The starting design is a 70-residue minibinder that sits with two helices and the loop between them against a bacterial HTH marR-type domain-containing protein. Every structure and every effect on binding described here comes from computation rather than experiment.

Target sequence: MSLRPALSTALDDYVEARRSAEAATRAELRLSDTEVRALLRIRERPGIRPSELRDHLGVTSAGVTTLVDRLVERGLLRRELDTEDRRVNHIHLEVDLDALPWSQLDRFARDLDAAVDGEPVAQSTAFAEMLGRITRSVLAPR

Starting binder sequence: FRISEEQYGEMAAFTPEQYDELVATELWDEFEQAFLSFDPEETSISEEEYSRRAENLYRLYLQLKELAAQ

Here is the predicted structure of the unmutated complex.
């Protein structure tokens, strides 16, 4: 059995830890991955139209309607009719994603930033440049 | 392979208890994306592509039903 480079193993461990932590958060909040992606997009784009959300999520028009209906029923979203055209809907958050319990969706990112801030700047900068080079190399077209 | 509107509707019929049990799983995430991106009446893709999507969705659905039965 050959040994893998320590950096490769560390990256695999980080990816699995991130996946696991984010999945645990979704389980606590009883939200699917797609539901979280929708909520975060709507936080970014308050009043988003269903067609823009559909395109972002990569689902059908019926699929985005199903998803939004479910989140409205849970009290997480609301629809608002356009003031000029009642056939047009805008989608809004009904909850504050920056308040508990929903702010837990950003927990991993915040903890990561804090952990990185605890490292010497020169080292974290050099590591970021190395990761960028590795990522570009792995994704290079053949 | 085709999925009728009735069959598609049946795939959405998980109970709240089943949903709560399944929502945190990777299998649910795969199924939900496949389900929300599927249109039983799709006409803008080839028959082969439709069949591929339909078979994938049905396979994920059956796996979820088996998991929910445990």

From the binder's first helix, Tyr19 hydrogen-bonds to target Glu35 and Asp20 forms a salt bridge with target Arg30. In the loop, Val23 rests on target Arg30, Leu31 and Ser32, and Ala24 on target Ala27. The second helix pairs Glu26, Asp29 and Glu32 with target Arg19, Arg26 and Arg70, respectively. Its Gln33 hydrogen-bonds to the target backbone, and its Leu36 lies among target Val59, Gly63, Thr66 and Leu67. Each candidate is made from the best design so far, the parent sequence, and compared with it.

Would the D29L variant hurt the binder's grip on the target? Yes, predicted binding is far weaker. Binder Asp29 forms a salt bridge with target Arg26 and a hydrogen bond to the backbone of target Asp33. Leucine's side chain can make neither and only grazes Asp33, which probably explains the loss. Binder Gln33 also loses its bonds to the target backbone.

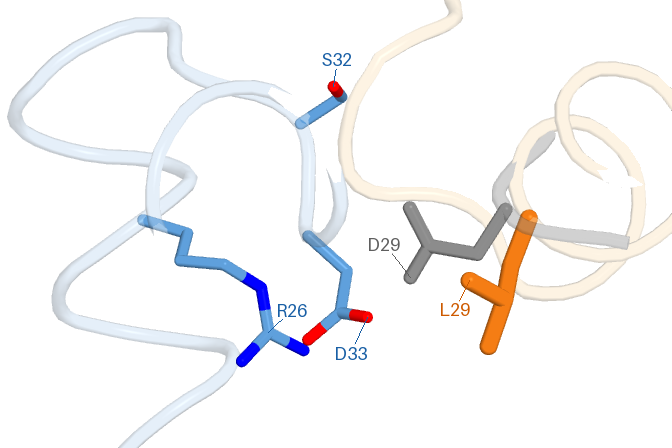
D29L beside target Arg26, Ser32 and Asp33, with the old side chain gray, the new one orange and target residues blue. Throughout, dashed lines are the polar contacts of just the one model drawn; the text counts only contacts that most of the models share.

What is the expected affinity change for A24G? An increase. Alanine in the binder's loop leans on target Ala27, whereas glycine lightly brushes target Ala23, Arg26, Ala27 and Leu31. Binder Gln33 gains a hydrogen bond to target Thr34 and loses one to Gly58. Removing the methyl group may let the loop settle more comfortably. This candidate becomes the parent sequence.

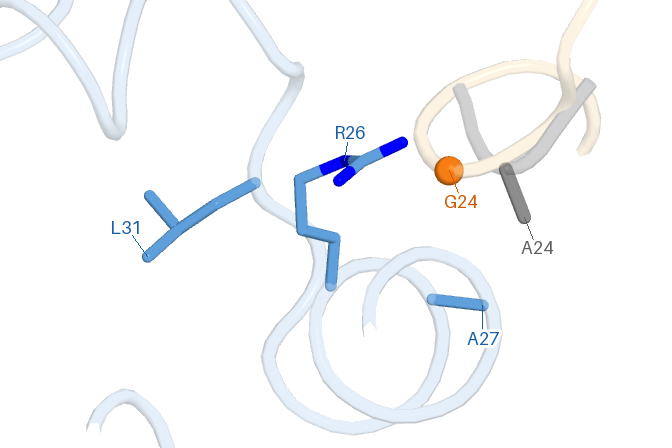
A24G with target Arg26, Ala27 and Leu31.

Does T43E help or hurt? Neither, by prediction. This binder loop position makes no lasting contact as threonine or glutamate, so the added charge has no evident partner.

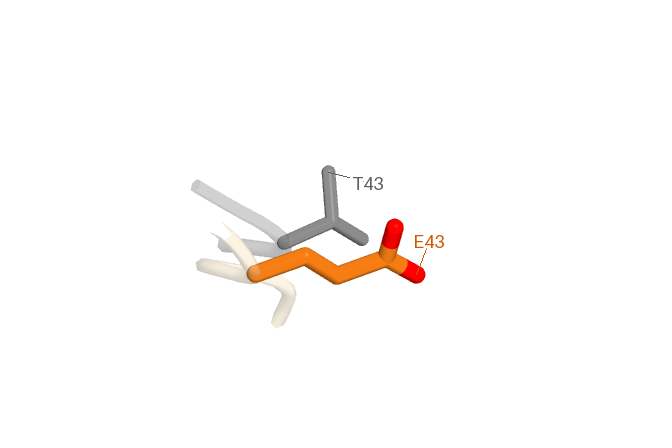
T43E, with no target residue near enough to draw.

Would Y8P, G24F and S37T together loosen the grip? Yes, modelled binding weakens. Binder position 8 stays off the target, Phe24 lies against target Ala27 and Arg30, and Thr37 meets target Val59. Meanwhile, binder Asp29 loses its bridge to target Arg26, and Gln33 its hydrogen bonds to target Thr34 and Arg37. Bulk in the loop may displace these polar contacts, or proline may disturb the first helix, but no swap can be singled out.

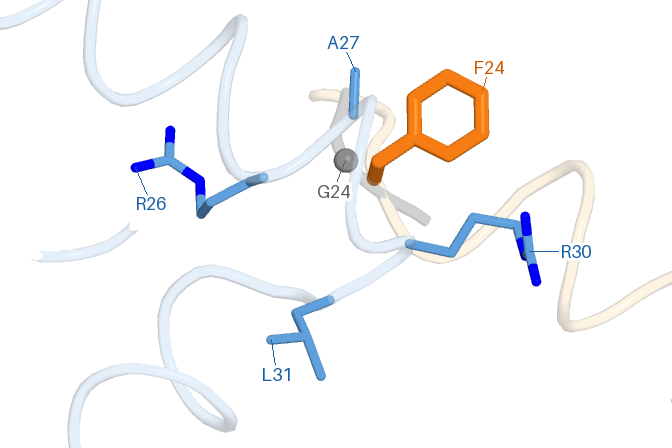
G24F with target Arg26, Ala27, Arg30 and Leu31.

How is affinity expected to change with D29R? It decreases. Arginine finds no stable contact where aspartate engages target Arg26 and Asp33. The binder shifts, and its Glu26 parts from target Arg19. Since both leucine and arginine do worse, position 29 appears to need a negative charge opposite target Arg26.

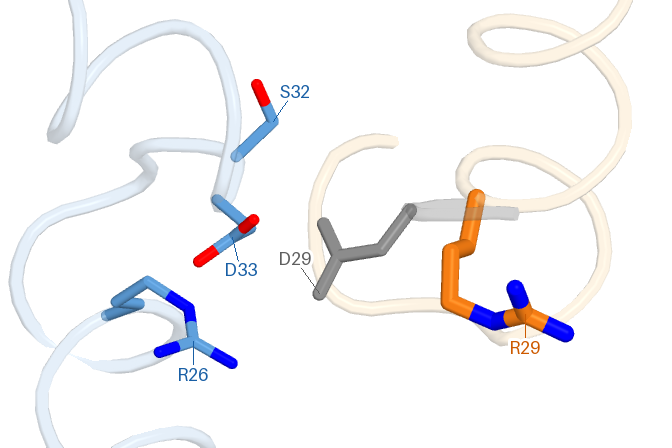
D29R with target Arg26, Ser32 and Asp33.

Does P16D help or hurt? It helps predicted binding. Proline in the binder's first helix has no regular partner, while aspartate forms a salt bridge with target Arg70, plausibly the source of the gain. Binder Tyr19 also settles against target Glu35, and Glu26 against target Ala23. The swap joins A24G in the parent sequence.

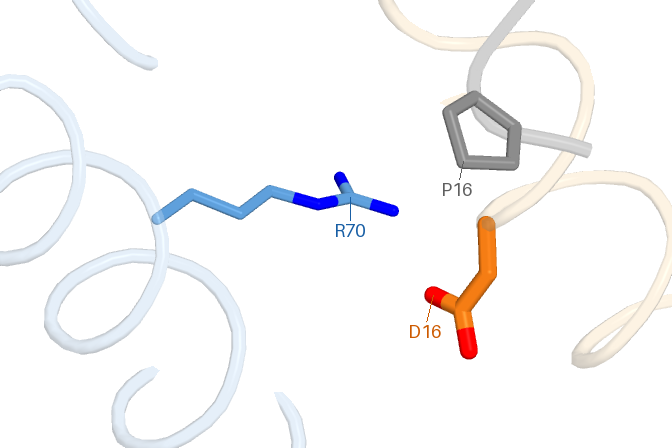
P16D with target Arg70, the old binder superimposed on the new pose.

Would S37G weaken the binder's hold? No, computed binding holds steady. Serine and glycine at this spot in the second helix both just skim target Gly58, Val59 and Thr60, so the hydroxyl seems to add little. The swap is not kept.

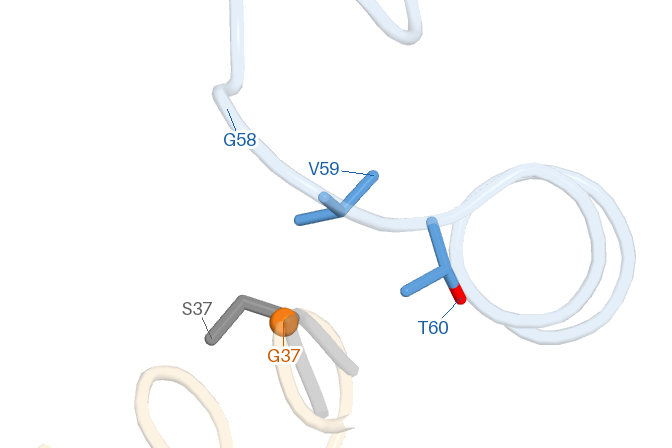
S37G with target Gly58, Val59 and Thr60.

What affinity change is expected from T15Y, E21R and E42D together? An increase. Binder Thr15 only grazes target Arg70, but the larger tyrosine rests against target Thr66. Binder Arg21 gains a faint contact with target Arg30, and position 42 remains off the target. The ring's new packing is a plausible cause, though the swaps are not tested separately. All three enter the parent sequence, even though binder Glu32 loses its bridge to target Arg70.

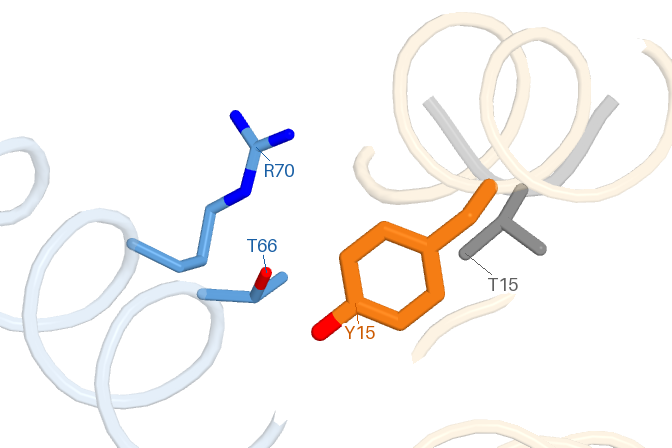
T15Y with target Thr66 and Arg70.

Is F38Y a help or a hindrance? Neither, in the model. Either ring in this binder loop scarcely reaches target Thr60, and the added hydroxyl gains no bond to the target. The parent sequence stands.

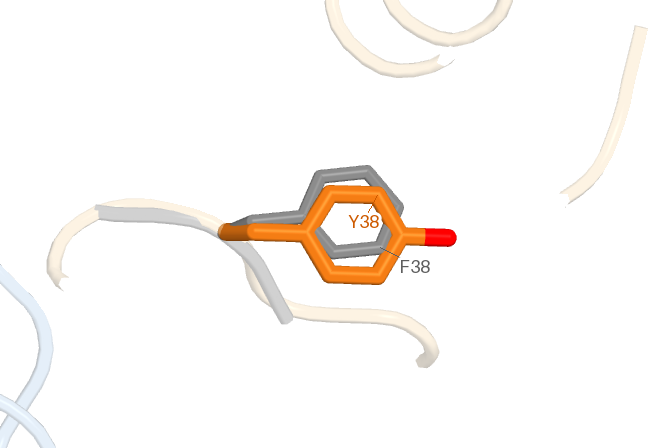
F38Y, with no target residue close enough to show.

Would D20E hurt the grip? No, binding is predicted to stay about level. In the parent sequence, binder Asp20 now hydrogen-bonds to target Arg30 through its own backbone. Glutamate does the same, which may be why side-chain length matters little. Aspartate stays.

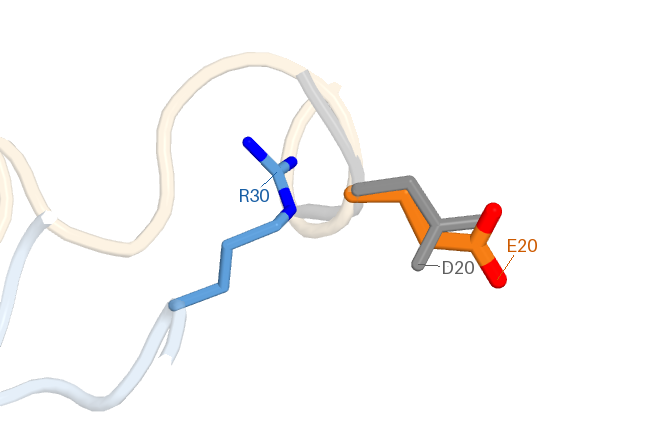
D20E with target Arg30.

What happens to expected affinity with Y19E, E26L and S37G? It falls sharply. Binder Tyr19 hydrogen-bonds to target Glu35 and Arg74 and lies against both, as well as Arg70. Glutamate bridges to target Arg70 but gives up those hydrogen bonds and puts a negative charge beside target Glu35. Binder Leu26 still touches target Arg19 but cannot form glutamate's salt bridge. S37G alone was neutral earlier, so suspicion falls on one or both of the other swaps.

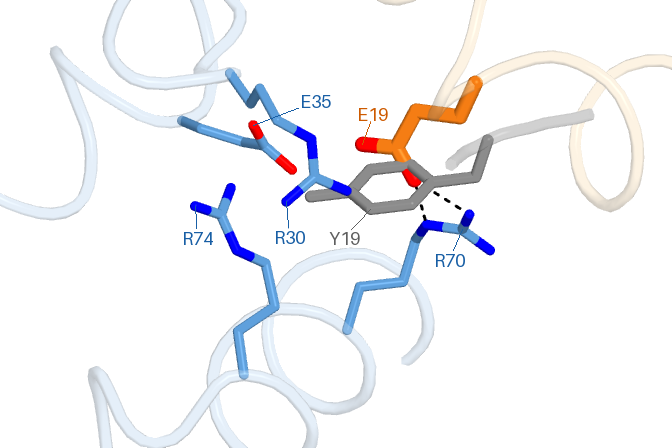
Y19E with target Arg30, Glu35, Arg70 and Arg74.

Does Y8F help or hurt? Neither, as computed. Both tyrosine and phenylalanine at this first-helix position lack a persistent target contact, so removing the hydroxyl breaks nothing at the interface. The parent sequence keeps tyrosine.

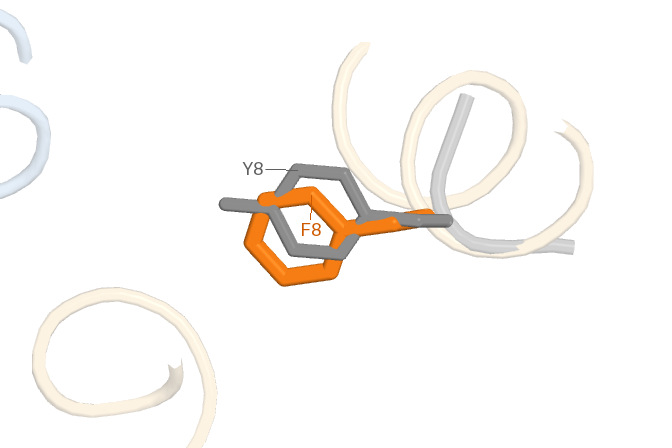
Y8F, with no target residue within drawing range.

Would S37A cost the binder any grip? No, modelled binding is about the same. Alanine, like serine and glycine, only brushes target Gly58, Val59 and Thr60. Small residues seem interchangeable here, and serine remains.

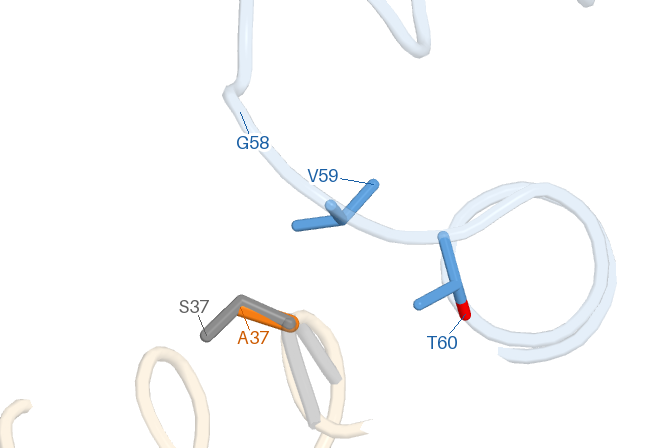
S37A with target Gly58, Val59 and Thr60.

What is the expected affinity change for L36W? A large decrease. Tryptophan preserves leucine's backbone hydrogen bonds with target Thr60 and its contacts with target Val59, Gly63 and Thr66, but meets target Ala62 in place of Leu67. The broad ring may be unable to enter the space that leucine fills, although this modest change in contacts does not fully explain so large a drop.

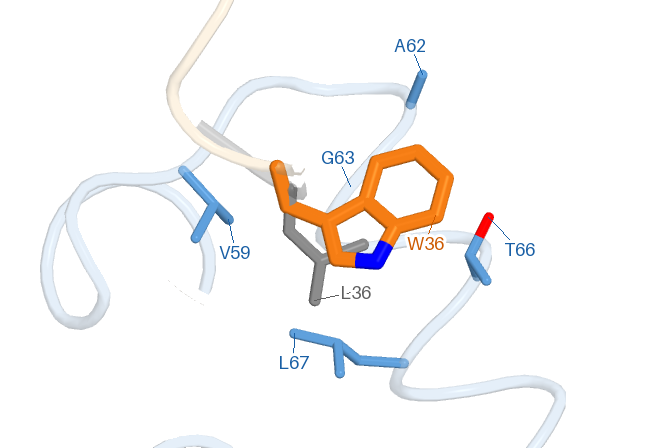
L36W with target Val59, Ala62, Gly63, Thr66 and Leu67.

Do Y19F, R21K and G24N together help or hurt? They hurt predicted binding badly. Binder Phe19 still lies against target Glu35 and Arg70 but lacks the hydroxyl for bonding to target Glu35 and Arg74. Binder Lys21 loses arginine's faint touch on target Arg30, and Asn24 presses on target Ala27. Target Arg70 also switches partners, from binder Asp16 to Asp20. The missing hydroxyl and the bulkier loop are both plausible causes, and this candidate cannot separate them.

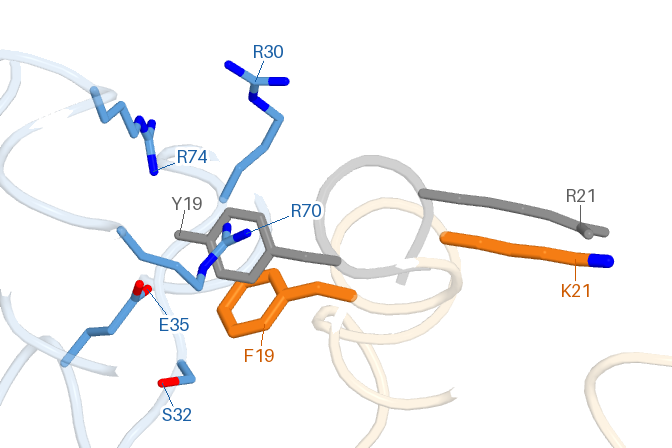
Y19F and R21K with target Arg30, Ser32, Glu35, Arg70 and Arg74.

Would Y15F weaken the grip? No, binding is expected to hold. Both rings rest on target Thr66, suggesting that binder position 15 uses its aromatic surface and can spare the hydroxyl. Tyrosine stays in the parent sequence.

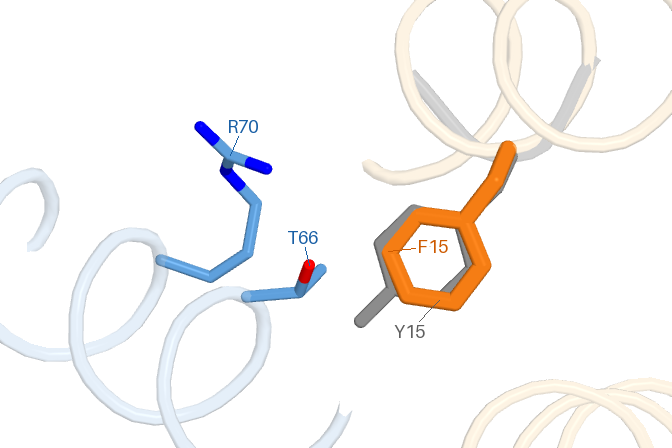
Y15F with target Thr66 and Arg70.

How much should E32D change the computed affinity? Hardly at all. The shorter acid keeps the hydrogen bond to target Ser32, nestles against that residue and no longer sits close to the like charge of target Glu35. These apparent advantages bring no clear gain, and glutamate is retained.

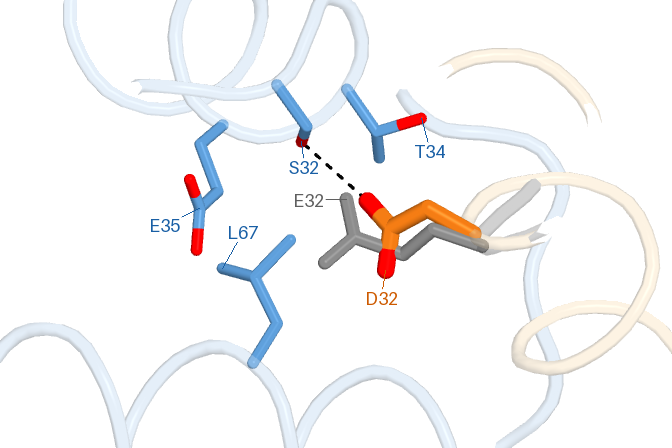
E32D with target Ser32, Thr34, Glu35 and Leu67.

Does E32R help or hurt? It is predicted to hurt severely. A positive charge might seem well suited to nearby target Glu35, yet this candidate cannot be placed reliably on the target, so its contacts are unknown. Arginine may be too long for the spot where either acid bonds to target Ser32, or poorly matched to an arginine-rich surface.

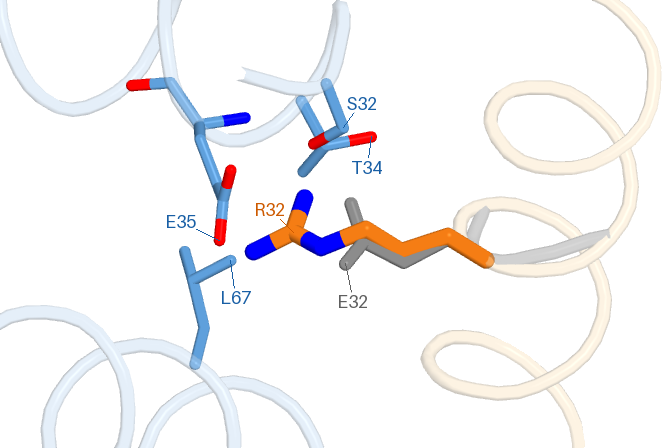
E32R superimposed on the parent's pose, with target Ser32, Thr34, Glu35 and Leu67.

Would L36R hurt the binder's grip? Yes, predicted binding is far weaker, and again no trustworthy bound arrangement emerges. Binder Leu36 occupies a largely nonpolar patch around target Val59 and Leu67, where burying a charge would probably be costly. Together with tryptophan's result, this suggests that both size and hydrophobicity matter.

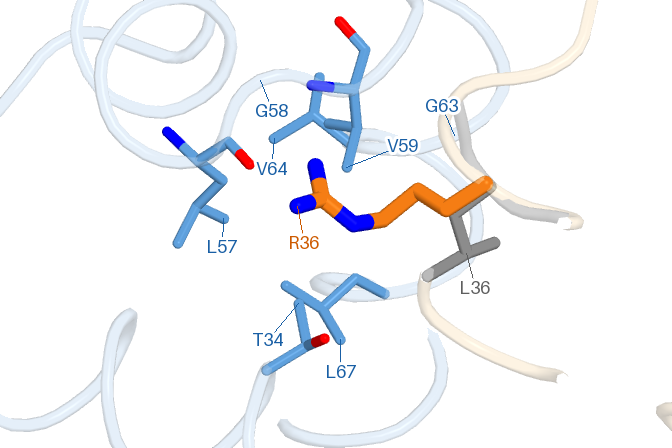
L36R superimposed on the parent's pose, with target Thr34, Leu57, Gly58, Val59, Gly63, Val64 and Leu67.

The best design overall carries T15Y, P16D, E21R, A24G and E42D. It is predicted to bind far better than the starting design, and its interface is modelled with confidence.

Final binder sequence: FRISEEQYGEMAAFYDEQYDRLVGTELWDEFEQAFLSFDPEDTSISEEEYSRRAENLYRLYLQLKELAAQ

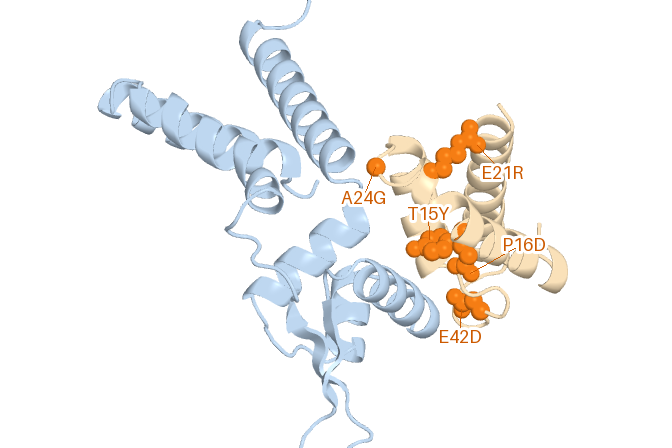
The whole final complex, with the target pale blue, the binder pale orange and side chains that differ from the start as orange spheres.

For this target, the predictions favor a binder that meets arginines with acids: Asp16 opposite target Arg70, Glu26 opposite target Arg19 and Asp29 opposite target Arg26. Single swaps support binder positions 16 and 29, while the evidence for 26 is indirect. Either acid serves at binder position 32 beside target Ser32, and binder Gln33, never varied, hydrogen-bonds to target Thr34, Arg37 and the backbone of Leu57.

For packing, they favor leucine at binder position 36 in the nonpolar patch, and glycine at 24 next to the Val23 contact. Less certainly, because the evidence comes from combined swaps, they favor an aromatic ring at 15 against target Thr66 and tyrosine at 19 bonding to target Glu35 and Arg74. Binder positions 20, 37, 38 and 43 tolerate the single swaps tried, as does 8. The predictions argue against losing the acid at 29, putting arginine at 32, or placing a bulky ring or a positive charge at 36, and they suggest caution about enlarging 24 or removing the hydroxyl at 19.